The target is a thioredoxin family protein from Alphaproteobacteria, or possibly one domain of it. The site consists mostly of loops, where the hydrophobic side chains of a tryptophan and a leucine lie among polar and charged neighbours.

Target sequence: MLSACATTTAPQSHAPDAVPHAEGAIYDPSIDASAAVDAALAQAAADDKRVLLVMGANWCQDSRALASYLMEPALAAELDANFETVFVNVGLPQTGDGYNLDIAERFGVSPEGTPNVLLLNSEGELLNSQDNAVSWRNSASRTSADVLEVLQGWSAK

The starting binder was a 121-residue nanobody: EVQLVESGGGVVQPGGSLRLSCAASGFIFSYDLFSWVRQAPGKGPEWVSAILWGIDETYYADSVKGRFTISRDNSKNTLYLQMNSLRPEDTALYYCAKDKPNSWGWYPDISSQGTLVTVSS

Modelled complex:
């Protein structure tokens, strides 16, 4: 119970079309994450949206579950309509090979596992809190309906 | 259940190279995390490198970056560690593991017995 981010043998398989960037909709380690976040903030300012920053790792079941839920058609449509969404790979921080963690620190979040979900306004202010951001470590125990409800609440001001 | 058997240890001179192999029996999933761990005499275990099997995403300790390369051959269910530019401080028992990492630094759930690498003279 200390961490929900452990490898399991029960894969979830969802294949929606709306993958924001990298091949396969998983956390892409090759992107320039800082540049992608800056671009999302600029775009959010231009179209009066919020930024949803999803920081995870491909080894992490909870990170994969969250990404899989967000690719389901209803959730992808919600993201597309109401958020500028960025997926960031954080490496393997438990063993010292973590990266991009400074991005969470930039917005006042100290990661305590993976994934972390940051809701930002277009000025880069954190809207959902440290405690909420790190609570997404339990994403595999949520349902896609629960996640959609959160997104709808976050988009409805 | 996965079982792991490693091989390839030996004695080499500083600056030399070795390739370690780790044969896995059992079913491997794409997101299974496999690693190399080493333990020098009188010291605790030190994580060296890891790979996500199916997506080929790799991780390295700072002490080995640029010198060691982890890889796998899916057709042989075999994990490799190519060790180049070896130094005396790389002397250790090396073993492979299938890990369950968590926020507190998790070491192997399933591991091999180990193969000795000695870098000397």

Every structure here was computed, and every statement about binding is a prediction from a modelled interface, not a measurement. Numbering runs sequentially along each chain, without an antibody scheme.

At the start, binder residues L33, L52 and P101 between them covered the target's W59 and L92. Binder E57 hydrogen-bonded to target N58 and N89, while binder Y59, Y60 and K65 gathered around target D97. Each trial made three replacements in the current lead, the best binder up to that point.

The first trial evaluated Y31→R + L33→I + T58→M. This binder was predicted to bind far more weakly than the starting design. Y31 had rested against target N58 and R64, and L33 against target L92, while T58 hardly reached the target. No reliable pose emerged, but an arginine beside target R64 may have brought charge repulsion.

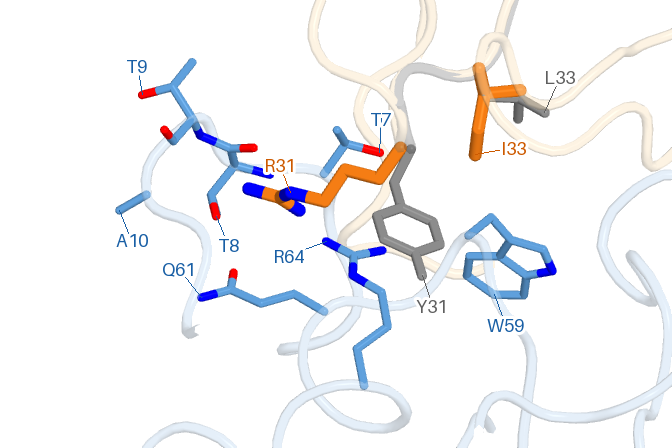
Y31→R + L33→I near target W59, Q61 and R64, with old side chains in gray, new ones in orange and target residues in blue. Throughout, dashed lines are the polar contacts of just the one model drawn; the text follows the consensus of the predictions, so the two can differ.

Modelling suggested that S30→Y + P101→V + W104→Y enhanced recognition of the target. In a shifted pose, Y30 reached target P20, where serine had made no lasting contact, and V101 added target Q94 to proline's contacts with W59 and L92. Position 104 stayed unengaged, and Y31 lost target N58. The added packing plausibly helped, and all three replacements were carried forward.

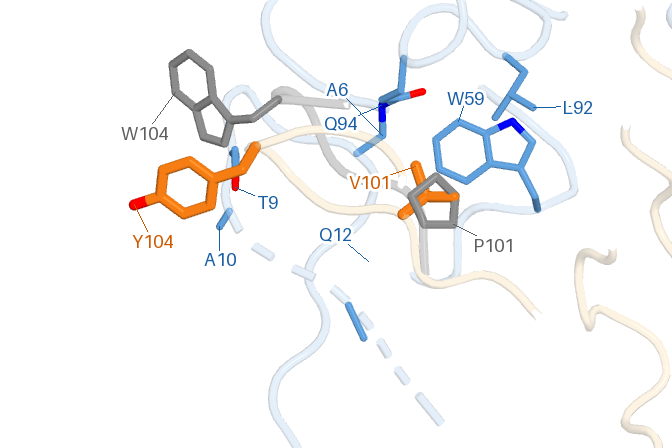
P101→V + W104→Y, shown with target W59, L92 and Q94.

The L52→I + K100→I + N102→T variant was predicted to bind about as well as the current lead. I52 met target N58 and W59 just as leucine had, position 100 still lacked a partner, and the T102 backbone hydrogen-bonded to target Q94. Binder residues 29 to 31 gained packing as the pose moved, yet with no net benefit, and the variant was set aside.

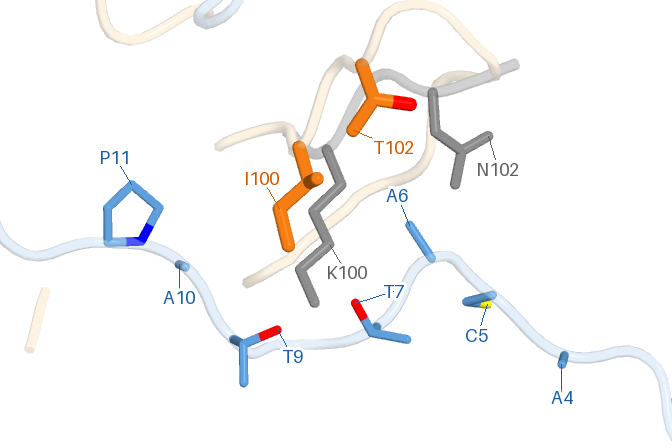
K100→I + N102→T, shown with target A4, C5, A6 and P11.

With the current lead as the baseline, F29→Y + K100→I + N102→T left predicted affinity about level. Y29 and I100 found target P16 and P11, and the T102 backbone again bonded to target Q94. However, V101 slid off target L92 and Q94, so gains and losses may have cancelled. The current lead was retained.

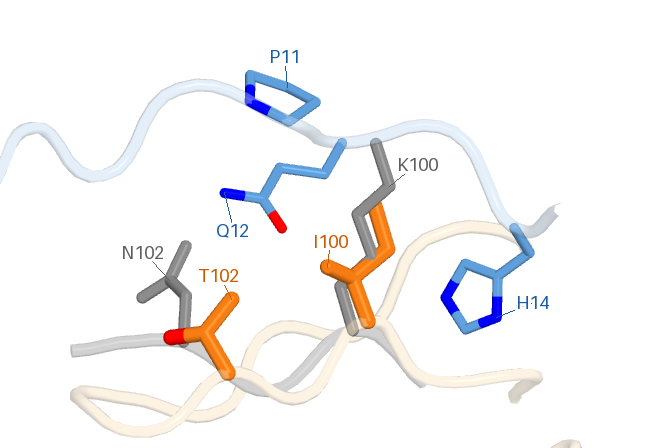
K100→I + N102→T beside target P11, Q12 and H14.

The modelled interaction between the target and the F27→Y + Y31→F + Y104→Q variant suffered badly. Position 27 lost target H14, F31 kept target R64 and added V19, and position 104 remained free. V101 again left target L92 and Q94, but the previous trial had tolerated that, so the contacts did not fully explain the drop.

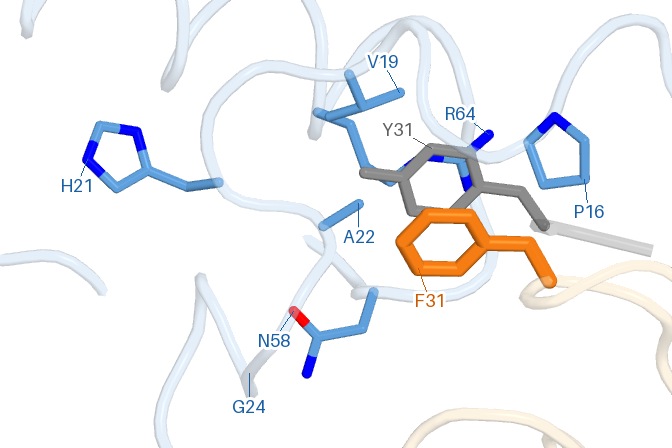
Y31→F among target V19, N58 and R64.

Next came Y31→D + E57→R + Y59→R, which was predicted to bind far more weakly than the current lead. It had no dependable pose. E57 had hydrogen-bonded to two target asparagines, and Y59 had lain across target G91, L92 and D97. Long, positive arginines probably suited neither role, though removing the Y31 ring from target R64 could also have mattered.

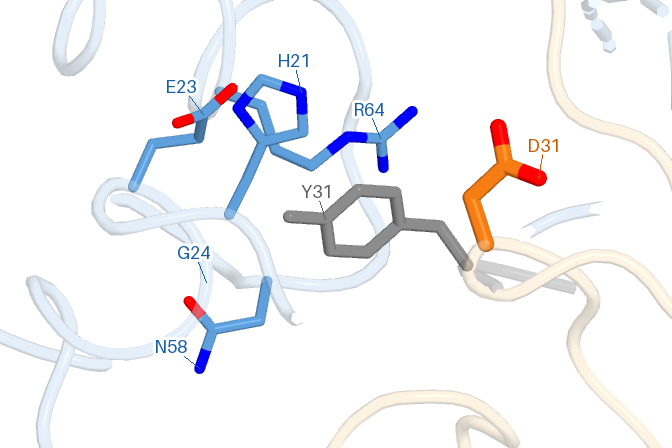
Y31→D near target G24, N58 and R64.

The model suggested that F29→I + E57→Y + Y104→S severely hindered recognition. The variant could not be placed with confidence. F29 and Y104 had made little contact, so suspicion fell on position 57, where a bulky ring would struggle to reproduce the carboxylate's bonds to target N58 and N89.

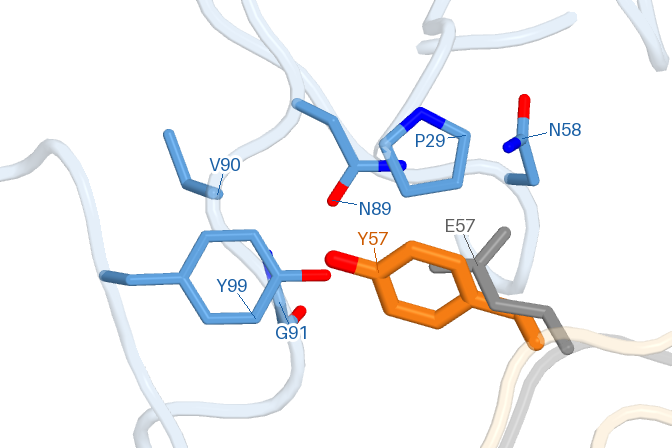
E57→Y beside target P29, N58 and N89.

The Y31→I + S103→L + G105→K variant was predicted to bind much worse. Y31 had leaned on target R64, whereas S103 only grazed target A4 and C5, and G105 target Q94. With no trustworthy new pose, the lost ring and crowding by two larger loop residues were both possible causes.

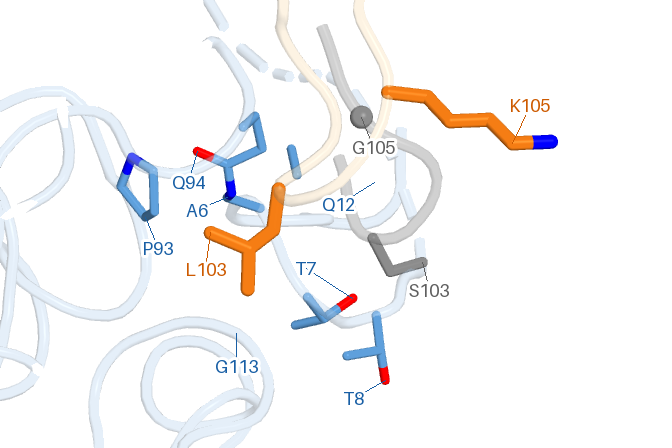
S103→L + G105→K near target P93, Q94 and G113.

Relative to the current lead, Y30→S + V101→A + Y104→L sharply lowered computed affinity. S30 gave up target P20, and L104 found no partner. Valine had nestled against target W59, L92 and Q94, but alanine merely brushed W59, Q61 and R64. The smaller side chains apparently cost more packing than Y31 and W47 recovered in the altered pose.

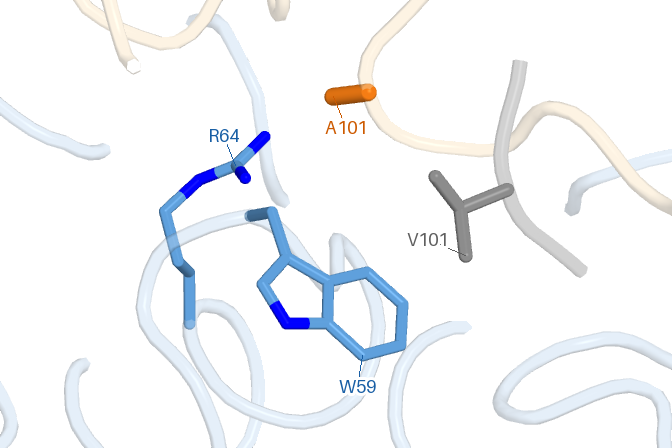
V101→A beside target W59 and R64.

The predicted interaction with the L52→N + W106→F + Y107→T variant benefited. The replaced residues offered little explanation: N52 touched target N58 and W59 more lightly than leucine had, F106 kept target T95, and position 107 made no steady contact. The gain may have come from a shift in pose, which brought Y31 onto target I26 and N58 and L33 onto target W59, although E57 lost its bond to target N58. This variant became the current lead.

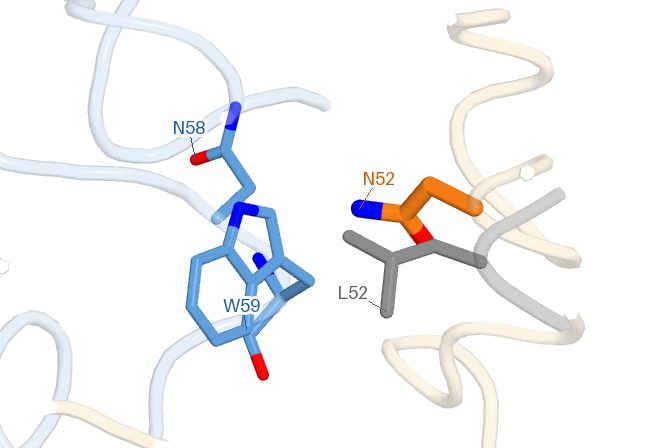
L52→N next to target N58 and W59.

The following trial evaluated F29→Y + Y30→L + L33→K, predicted to bind far more weakly than this new lead. F29 had sat against target R64, Y30 had hydrogen-bonded to the target's G24 backbone, and L33 had spanned target W59 and L92. No clear pose resulted, but pressing a charged lysine onto that hydrophobic pair was a likely liability.

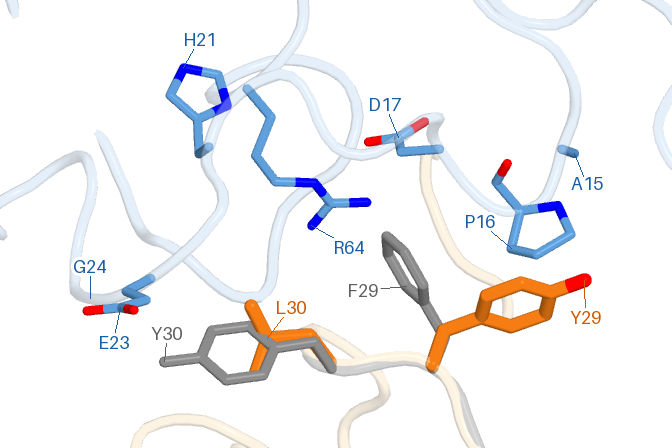
F29→Y + Y30→L near target E23, G24 and R64.

Modelling indicated that Y30→T + E57→M + Y59→N greatly hindered recognition. The new pose was uncertain. Methionine could hardly replace E57's hydrogen bond to target N89, and asparagine was probably too small to cover target G91, L92, D97 and Y99 as Y59 had. T30 may also have fallen short of target G24.

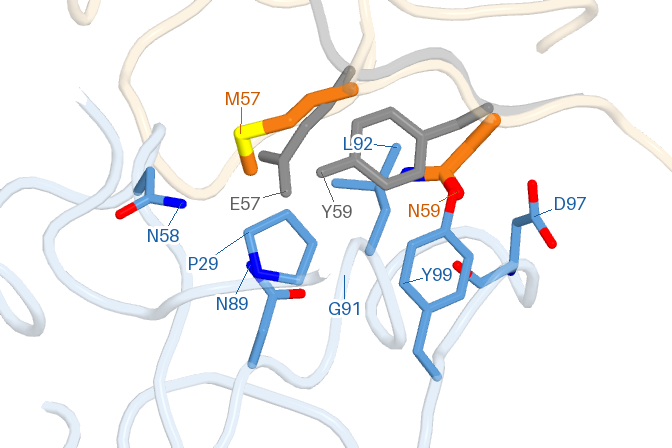
E57→M + Y59→N among target N89, L92, D97 and Y99.

The I55→Q + S103→A + Y104→E variant bound much worse in the model. In the current lead, S103 hydrogen-bonded to target D62 and the T114 backbone, while its own backbone bonded to target Q94 and T114. Alanine, lacking the hydroxyl, kept none of this. E104 also lost tyrosine's contact with target R137 despite its complementary charge, and Q55 lost isoleucine's packing against target G24 and A25, so the blame may have been shared.

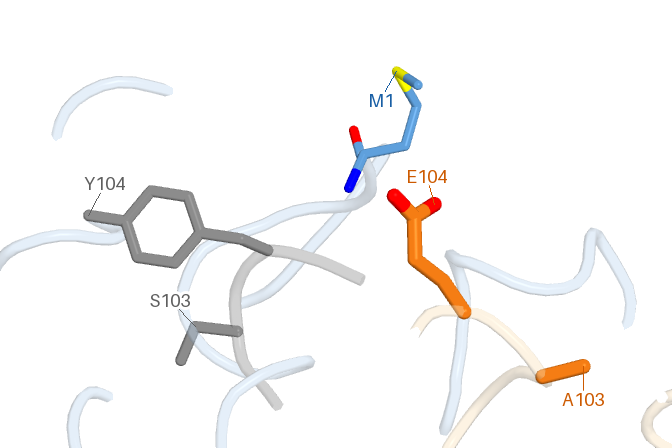
S103→A + Y104→E, shown with target M1.

Against the same baseline, F29→Y + L33→F + S103→N steeply reduced predicted affinity. All three enlarged a side chain already in contact, and no convincing pose was found. Phenylalanine may have crowded target W59 and L92, and asparagine, although polar, may not have fitted serine's place by target D62 and T114.

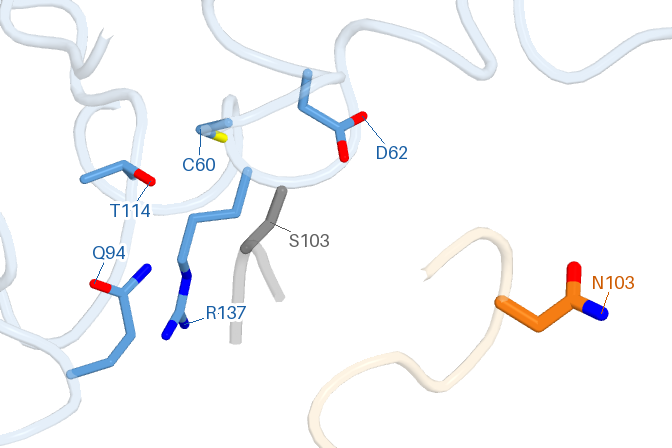
S103→N near target D62, T114 and R137.

The computed interaction with the E57→D + S103→D + F106→S variant suffered heavily. Its pose was unresolved. The shorter D57 might not have reached target N89, D103 would have faced the like-charged target D62, and S106 removed the ring that had lain on target T95.

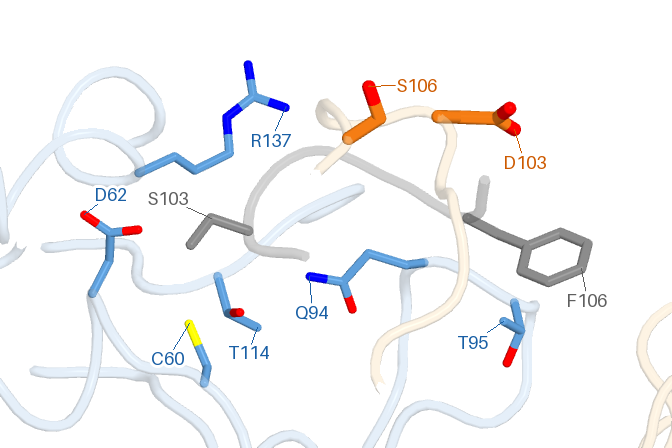
S103→D + F106→S beside target D62, T95 and T114.

Then came Y30→S + V101→A + Y104→D, expected to bind far more weakly than the current lead. There was no reliable pose to inspect, but shrinking these side chains probably sacrificed Y30's bond to target G24, V101's fit against target W59, L92 and Q94, and Y104's contact with target R137.

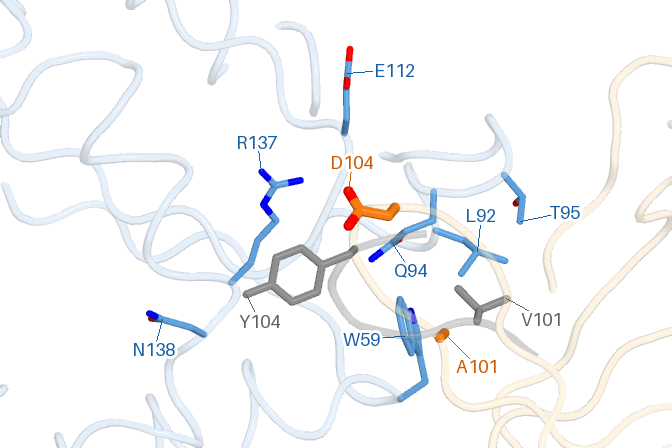
V101→A + Y104→D near target W59, L92 and R137.

The model suggested that F29→H + Y30→T + S103→T strongly hindered recognition. Again, the variant had no well-defined pose. T103 retained a hydroxyl, but its extra methyl may have disturbed the bonds to target D62 and T114. Losing F29 at target R64 or Y30 at target G24 could equally have been responsible.

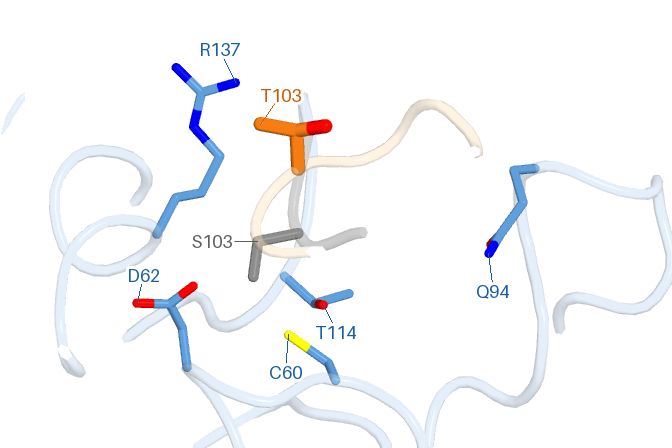
S103→T among target D62, Q94 and T114.

The best design overall combined S30→Y + P101→V + W104→Y with L52→N + W106→F + Y107→T. It was predicted to bind far better than the start, with a confidently modelled interface.

Final sequence: EVQLVESGGGVVQPGGSLRLSCAASGFIFYYDLFSWVRQAPGKGPEWVSAINWGIDETYYADSVKGRFTISRDNSKNTLYLQMNSLRPEDTALYYCAKDKVNSYGFTPDISSQGTLVTVSS

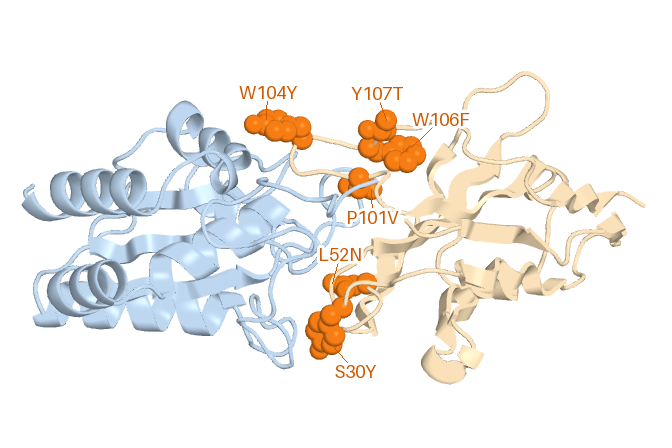
The final complex, with the target in pale blue, the binder in pale orange and side chains that differ from the start as orange spheres.

Because replacements always came in groups, the preferences of single positions remain inferences. The predictions favored medium-sized hydrophobic side chains, binder L33 and V101, over target W59 and L92. Around these they favored aromatic rings: F29 and Y31 on target R64, Y30 reaching target G24, W47 and F106 on target T95, Y59 along the target's G91 to Y99 loop, and Y104 on target R137.

The favored polar anchors were E57 for target N89, K65 in a salt bridge with target D97, and the small, hydroxyl-bearing S103 for target D62 and T114. Binder positions 52, 100, 102 and 107 appeared more forgiving. The predictions argued against trimming the contacting rings or V101, exchanging E57, and adding bulk or charge at binder positions 33 and 103.